The target is a DUF721 domain-containing protein from Cytophagales, or possibly one domain of it: MKRYSPDSTRRRNTTPLKEVFEELLDTYRLKDKFSEKTVIKEWDQLMGKTVASRTESLSVRQKILYVKIVSGPLKKEIMMNKSKVLTLIEDKYGKGVINDLVIL

The starting binder is an antibody Fv: VH: EVKLEESGGGLVQPGGSMKLSCVASGITLSDYIVSWVRQSPEKGLEWVAEIREILKFPATHYAASVKGRFTISRDDSKSSVYLQMNNLRPEDTGIYYCTTRRIGGFKTDYWGQGTSLTVSS VL: DIVLTQSPASLAVSLGQRATISCRASESVELSGRNFLNWFQQRPGQPPKLLIYAASNLASGVPARFSGSGSGTDFSLNIHPMEEDDTAMYFCQQSKNFPKTFGGGTKLEIK

Predicted structure:
Amino acid sequence: MKRYSPDSTRRRNTTPLKEVFEELLDTYRLKDKFSEKTVIKEWDQLMGKTVASRTESLSVRQKILYVKIVSGPLKKEIMMNKSKVLTLIEDKYGKGVINDLVIL
Amino acid sequence: EVKLEESGGGLVQPGGSMKLSCVASGITLSDYIVSWVRQSPEKGLEWVAEIREILKFPATHYAASVKGRFTISRDDSKSSVYLQMNNLRPEDTGIYYCTTRRIGGFKTDYWGQGTSLTVSS
Amino acid sequence: DIVLTQSPASLAVSLGQRATISCRASESVELSGRNFLNWFQQRPGQPPKLLIYAASNLASGVPARFSGSGSGTDFSLNIHPMEEDDTAMYFCQQSKNFPKTFGGGTKLEIK
Repeated sequence: MKRYSPDSTRRRNTTPLKEVFEELLDTYRLKDKFSEKTVIKEWDQLMGKTVASRTESLSVRQKILYVKIVSGPLKKEIMMNKSKVLTLIEDKYGKGVINDLVIL
Repeated sequence: EVKLEESGGGLVQPGGSMKLSCVASGITLSDYIVSWVRQSPEKGLEWVAEIREILKFPATHYAASVKGRFTISRDDSKSSVYLQMNNLRPEDTGIYYCTTRRIGGFKTDYWGQGTSLTVSS
Repeated sequence: DIVLTQSPASLAVSLGQRATISCRASESVELSGRNFLNWFQQRPGQPPKLLIYAASNLASGVPARFSGSGSGTDFSLNIHPMEEDDTAMYFCQQSKNFPKTFGGGTKLEIK
């Protein structure tokens, strides 16, 4: 449980809680960006060689992983098994890093 | 109710081959990660190989010491996982366990009782 | 490969007392706020059994006298109170990177 006591003797700023909150948000956003880049870098380890070799591109936007697949049958398999792929990502990187998967 | 049973171990000469089997009951293999872990007095516990199914394709990983010599595979119709071991060396001697856990599940693992492999002249 | 070093190699503890086993990783096993460090118990004549996953979470059916702590590279398994059935080998394992690796083990006995 977090306990916080502002140090009023050092500052006369009328909004110290807002500044602390914004710093926490910035730290959190940086951890998210690192995790997203790691998902992209480790796609072949996560999904195996066959899926990786048929993956043309990957990108992440607003916690959605966009995957361009060059194989029609594989597109269908991923769409039918979207939750399994998201579970694999969550197992490795934690909840809230990638919230959805879109096949291009 | 999940049970894993290994078989196929025994005595083999260096350079020989052996195939281990793991029969899994009470699970649907495509929902599970299956690994082989071996144990010897000299090296303790050593992860050997792992297989899972991703989008109808197997995804496999191997320890560096066995890569190129061992092949992990599965047969869903028989609820079985196999470890084909070629060019065996004395350092491959040990008890080989089949172990599994559900994809997305971390609270419970399952292990067989192990099968013994001895690689010696 | 991530090397896991356990200490001590052997430990004898009186019934009812506290046993503490440490595991140190050669590089961080933390990724995205999760520590990929597990603890296993192996009683004589049995296969290993999961005790702790993600550094501090009890596996199914594991009694509360077991606990795990630590982050990054330094981890501990704590058993309190020590009971007769806890005589076993204990192994840490990292599952962050392939190859997955185990510590060398700690033999825990009743004093």

Numbering runs sequentially along each chain, and binder residues are marked VH or VL. Every structure and outcome here is computed, and none is measured.

The site is mostly helical. VH Ile54 and Leu55, in CDR-H2, cover a hydrophobic patch that includes target Met47, Ile78, Val85 and Leu88, while the VH backbone hydrogen-bonds to target Lys84. CDR-H3 meets target Leu88 and Asp91, and the VL loops gather around target Ser35, Lys92 and Tyr93. The starting design serves as the current lead until a variant beats it.

## Variant 1

Would VL Ser32Thr outcompete the current lead for the target? Plausibly not; the predictions look evenly matched.

In CDR-L1, serine rests against target Tyr93 and hydrogen-bonds to its backbone and to target Ser35. Threonine keeps only the backbone bond but adds packing against target Val97, which may offset the losses. Serine stays.

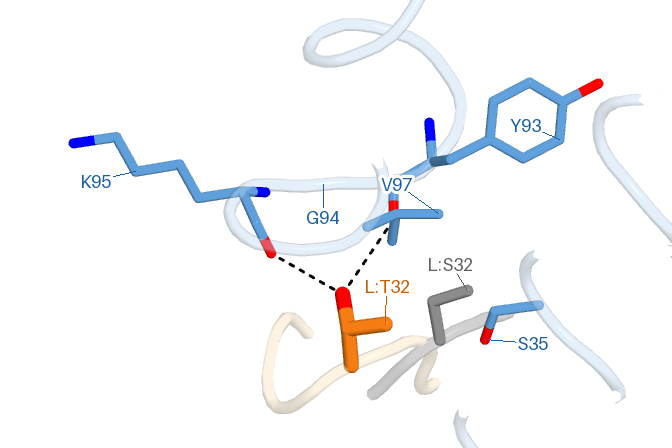
VL Ser32Thr, with the old side chain gray, the new one orange, and target residues including Ser35, Tyr93 and Val97 blue. In every panel, a dashed line is a polar contact in that particular model; the text counts only contacts that most of the models share.

## Variant 2

Is the VH Ser30Glu variant a weaker or stronger partner for the target? Weaker, the prediction suggests.

This CDR-H1 serine hydrogen-bonds to target Lys84 through its backbone. Glutamate might seem a natural partner for lysine, but the variant cannot be placed reliably on the target, so no contacts explain the loss. It is discarded.

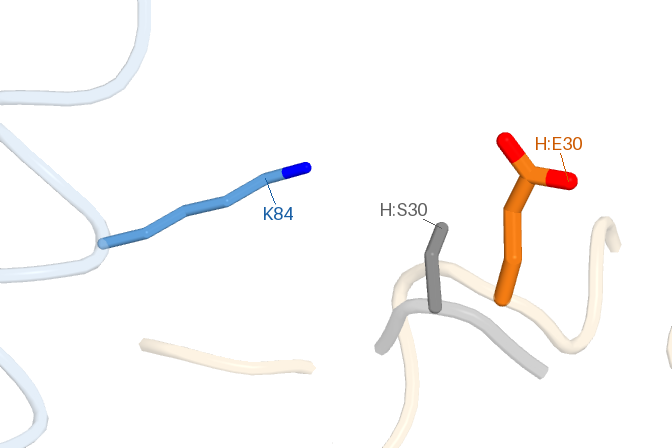
VH Ser30Glu beside target Lys84.

## Variant 3

What's the verdict on VL Lys96Ile? Unfavourable, with weaker predicted binding.

The backbone of this CDR-L3 lysine hydrogen-bonds to target Lys92. With isoleucine, the binding arrangement becomes uncertain. A branched hydrophobic side chain may be ill suited to these polar surroundings, and the substitution is dropped.

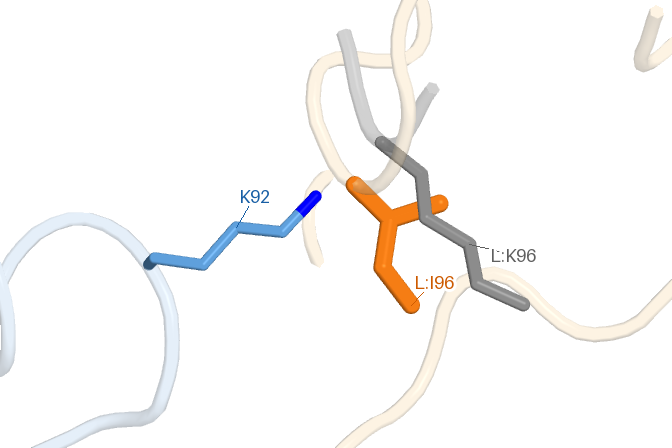
VL Lys96Ile beside target Lys92.

## Variant 4

Is VL Lys96Arg predicted to strengthen or weaken binding? It is predicted to strengthen it, and this variant becomes the current lead.

Arginine keeps the backbone bond to target Lys92 and adds a salt bridge to target Glu42. That bridge, perhaps enabled by its longer reach, seems to outweigh both the nearby positive charge of target Lys92 and a lost backbone bond from VH Glu53 to target Lys84.

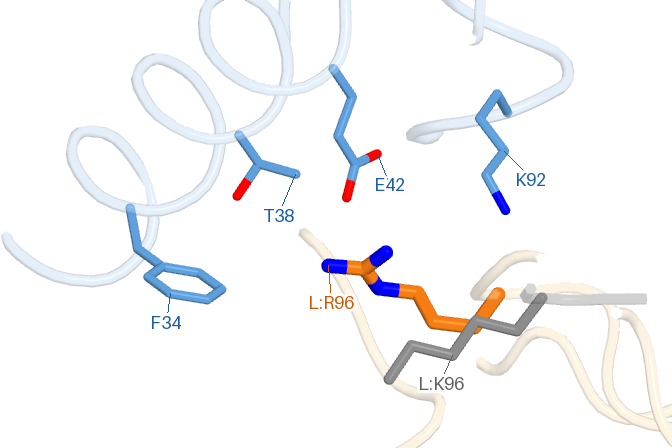
VL Lys96Arg with target Phe34, Thr38, Glu42 and Lys92.

## Variant 5

Would VL Phe36Trp outcompete the current lead? Probably not; their modelled binding is about equal.

Either ring in this CDR-L1 position lies against target Lys92 and Tyr93, so the larger one finds no new partner. Elsewhere, VH Ser30 loses its bond to target Lys84 and VH Leu55 leaves target Met47, without evident cost. Phenylalanine stays.

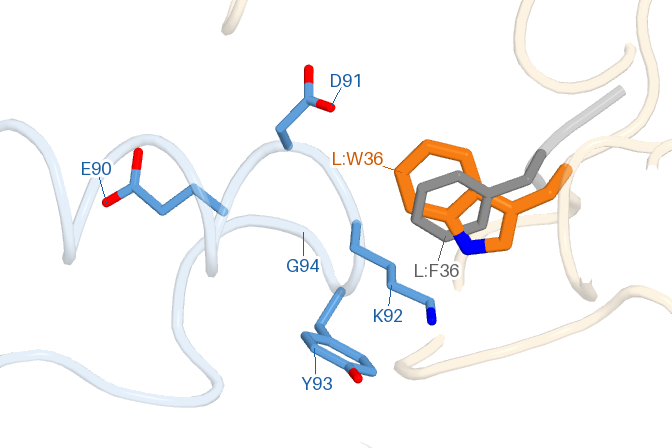
VL Phe36Trp with target Asp91, Lys92 and Tyr93.

## Variant 6

Does VL Leu31Trp make a weaker or stronger partner? Far weaker, by prediction.

This CDR-L1 leucine nestles against target Phe34 and Tyr93. The tryptophan variant has no dependable fit on the target, possibly because its double ring is too bulky beside those aromatics. Leucine is retained.

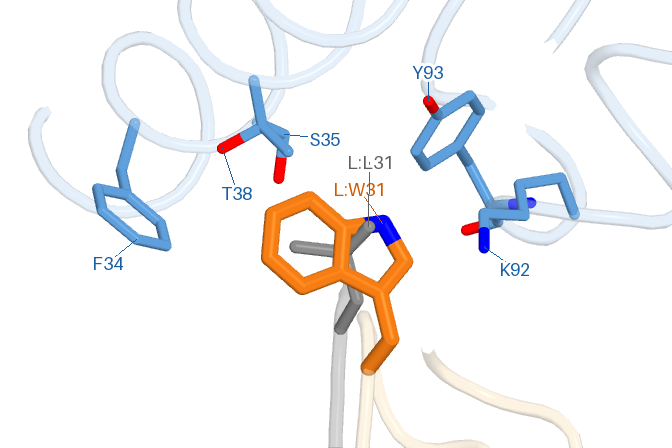
VL Leu31Trp with target Phe34, Thr38 and Tyr93.

## Variant 7

What's the verdict on VH Glu53Asn + VH Phe106Gln? Favourable: predicted binding improves, and both substitutions join the current lead.

VH Glu53 only grazes target Lys84, whereas asparagine restores the backbone hydrogen bond. In CDR-H3, VH Phe106 leans on target Asp91, while glutamine makes no lasting contact.

Nearby, VH Arg52 gains packing against target Leu88, and VH Ile54 against target Lys84. VH Lys56 trades its salt bridge with target Glu77 for a backbone bond. A better-seated CDR-H2 may explain the gain, but neither substitution can be credited alone.

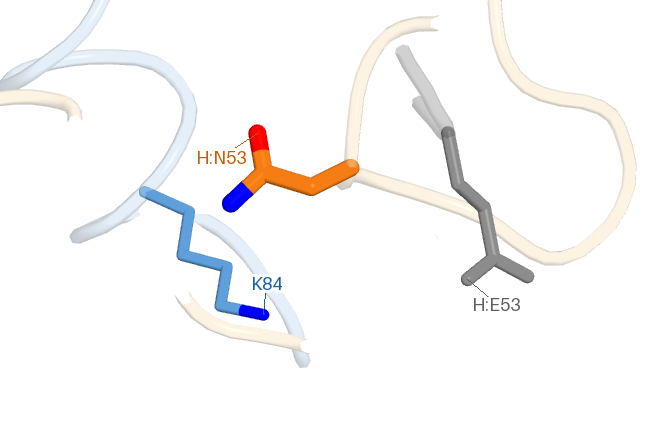
VH Glu53Asn beside target Lys84.

## Variant 8

Is VL Phe98Trp predicted to strengthen or weaken binding? It is predicted to weaken it, and is set aside.

Both rings contact target Gln45 from CDR-L3, so the local contacts do not explain the result. VH Leu55 loses touch with target Asn81, hinting that the extra bulk shifts the fit elsewhere.

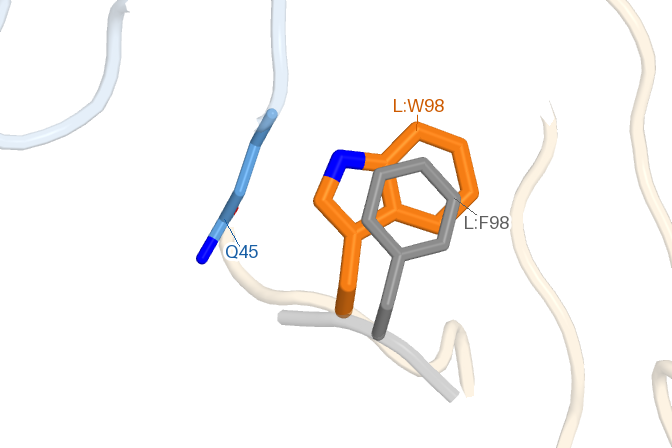
VL Phe98Trp beside target Gln45.

## Variant 9

Would VH Phe57Ile outcompete the current lead? Plausibly not; they are predicted to be level.

In CDR-H2, isoleucine settles against target Thr50, which phenylalanine only brushes. However, VH Arg52 loses its packing with target Leu88, and VH Arg101 its salt bridge with target Asp91. These changes may cancel, and phenylalanine stays.

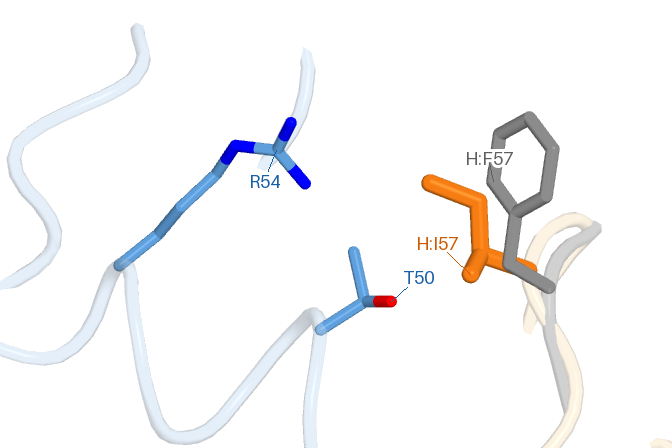
VH Phe57Ile with target Thr50 and Arg54.

## Variant 10

Is the VH Ile54Thr variant a weaker or stronger partner? Much weaker, it appears from the prediction.

Isoleucine fits against target Met47, Lys84 and Val85. Threonine is also branched but is smaller and polar, and probably covers this largely hydrophobic patch poorly. The variant has no well-defined placement and is discarded.

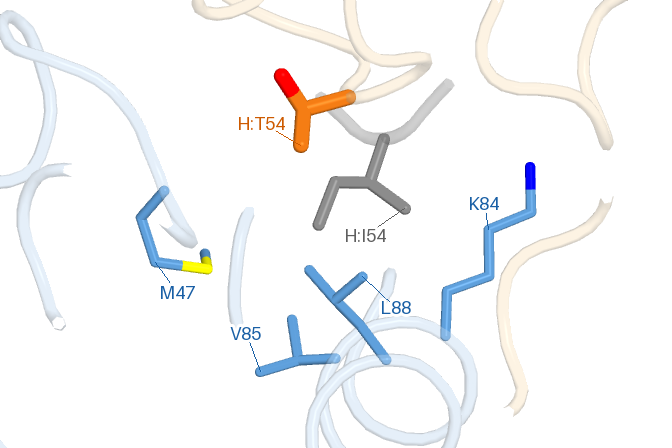
VH Ile54Thr laid onto the current lead's pose, with target Met47, Lys84, Val85 and Leu88.

## Variant 11

What's the verdict on VL Ser32Asn? Neutral, with predicted binding essentially unchanged.

Asparagine preserves serine's hydrogen bond to target Ser35 and reaches target Lys31, while VL Leu31 loses contact with target Phe34. As with threonine, a small polar replacement seems tolerated without benefit. Serine remains.

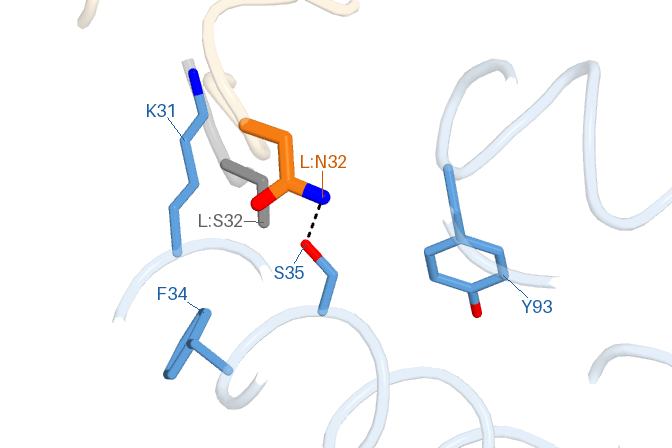
VL Ser32Asn with target Lys31, Phe34, Ser35 and Tyr93.

## Variant 12

Is VH Ile54Val + VH Ala59Glu expected to strengthen or weaken binding? It is expected to weaken it greatly, so neither substitution is kept.

Both original CDR-H2 residues touch target Met47, and the variant yields no trustworthy arrangement. Valine removes a little hydrophobic bulk, while glutamate brings size and charge to a nonpolar contact. Either or both could be responsible.

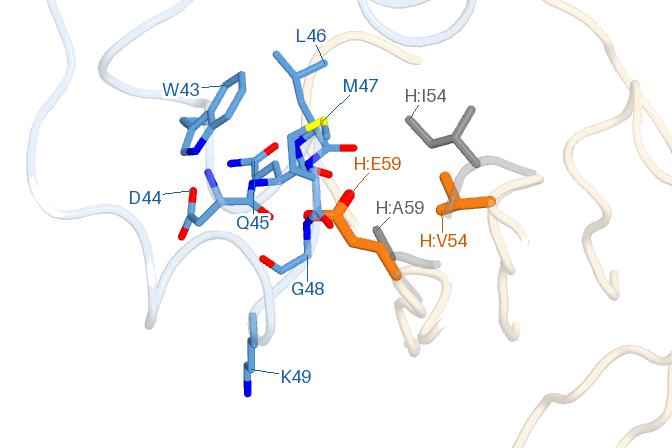
VH Ile54Val + VH Ala59Glu laid onto the current lead's pose, with target Trp43 through Lys49.

## Variant 13

Would VH Ala59Thr outcompete the current lead? No, it is predicted to lose by a wide margin.

Alanine sits against target Met47, and with threonine the complex can no longer be modelled with confidence. There may be room for little more than a methyl group, which would also fit the preceding glutamate result. Alanine stays.

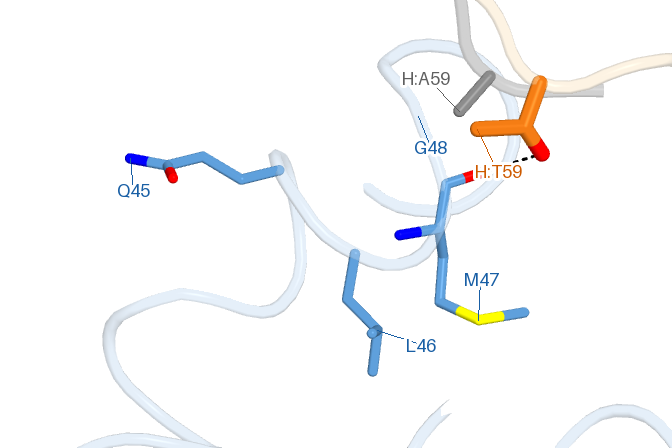
VH Ala59Thr with target Gln45, Leu46, Met47 and Gly48.

## Variant 14

Does VH Leu55Met + VH Arg101Pro make a weaker or stronger partner? Weaker, as computed, and the pair is dropped.

VH Leu55 contacts target Glu77, Ile78 and Asn81; methionine gives up the last and reaches target Met47 and Val51. In CDR-H3, proline removes arginine's salt bridge to target Asp91 and offers no stable contact in return.

VH Arg52 gains contact with target Leu46, but VH Asn53 loses its bond to target Lys84, and VH Ile103 leaves target Thr87 and Leu88. Proline may distort its loop, though the two substitutions' effects cannot be separated.

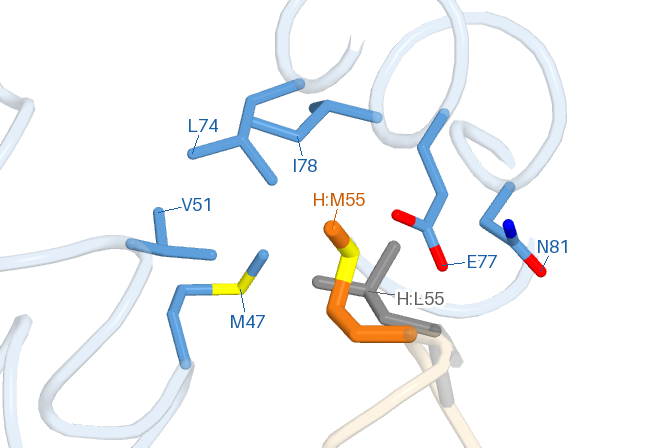
VH Leu55Met with target Met47, Val51, Glu77, Ile78 and Asn81.

## Variant 15

What's the verdict on VH Arg52Tyr? Favourable: modelled binding improves, and the substitution is kept.

At this CDR-H2 position, arginine packs against target Leu88 alone, whereas tyrosine spans target Leu46 and Leu88. An uncharged aromatic ring probably suits two leucines better than a flexible, charged side chain does.

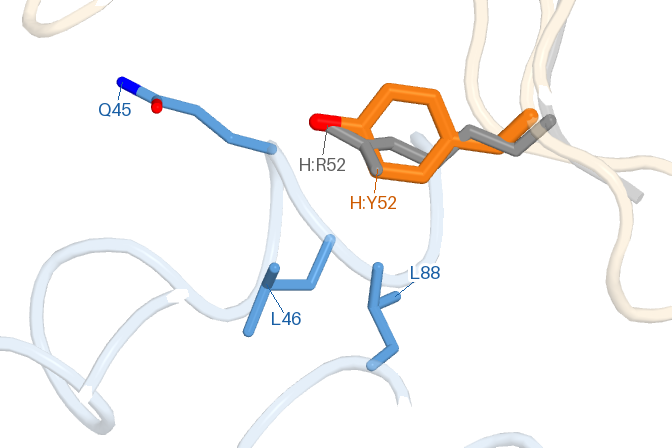
VH Arg52Tyr with target Gln45, Leu46 and Leu88.

## What the target wants

The best design carries VH Arg52Tyr + VH Glu53Asn + VH Phe106Gln + VL Lys96Arg. Its interface is confidently modelled, and it is predicted to bind far better than the start: VH: EVKLEESGGGLVQPGGSMKLSCVASGITLSDYIVSWVRQSPEKGLEWVAEIYNILKFPATHYAASVKGRFTISRDDSKSSVYLQMNNLRPEDTGIYYCTTRRIGGQKTDYWGQGTSLTVSS VL: DIVLTQSPASLAVSLGQRATISCRASESVELSGRNFLNWFQQRPGQPPKLLIYAASNLASGVPARFSGSGSGTDFSLNIHPMEEDDTAMYFCQQSRNFPKTFGGGTKLEIK

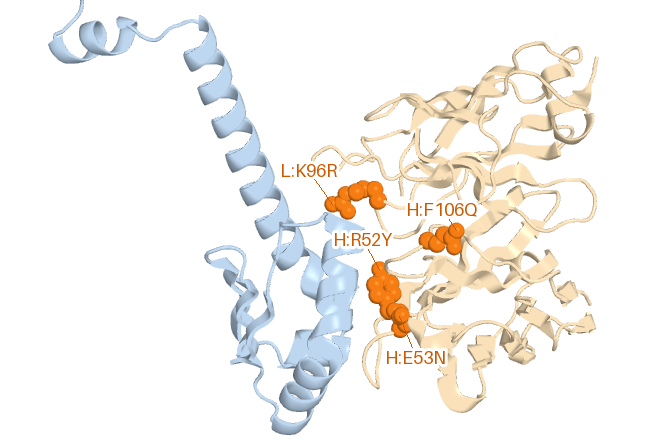
The whole final complex, with the target pale blue, the binder pale orange, and side chains that differ from the start as orange spheres.

The predictions favour a hydrophobic CDR-H2 face: VH Tyr52 across target Leu46 and Leu88, VH Ile54 against target Met47 and Val85, VH Leu55 beside target Ile78, and a small alanine at VH 59. On the VL side, they favour Leu31 against target Phe34 and Tyr93.

Polar contacts complete the modelled interface. VL Arg96 pairs with target Glu42, and VH Lys107 with target Asp91, while the backbones of VH Ser30 and Asn53 hold target Lys84. VH Asn53 and Gln106 are supported only as a pair. There is latitude for small polar residues at VL 32, phenylalanine or tryptophan at VL 36, and phenylalanine or isoleucine at VH 57.

The predictions argue most strongly against threonine at VH 54, extra bulk at VH 59 and tryptophan at VL 31. They also disfavour glutamate at VH 30, isoleucine at VL 96, tryptophan at VL 98, and VH Leu55Met + VH Arg101Pro together.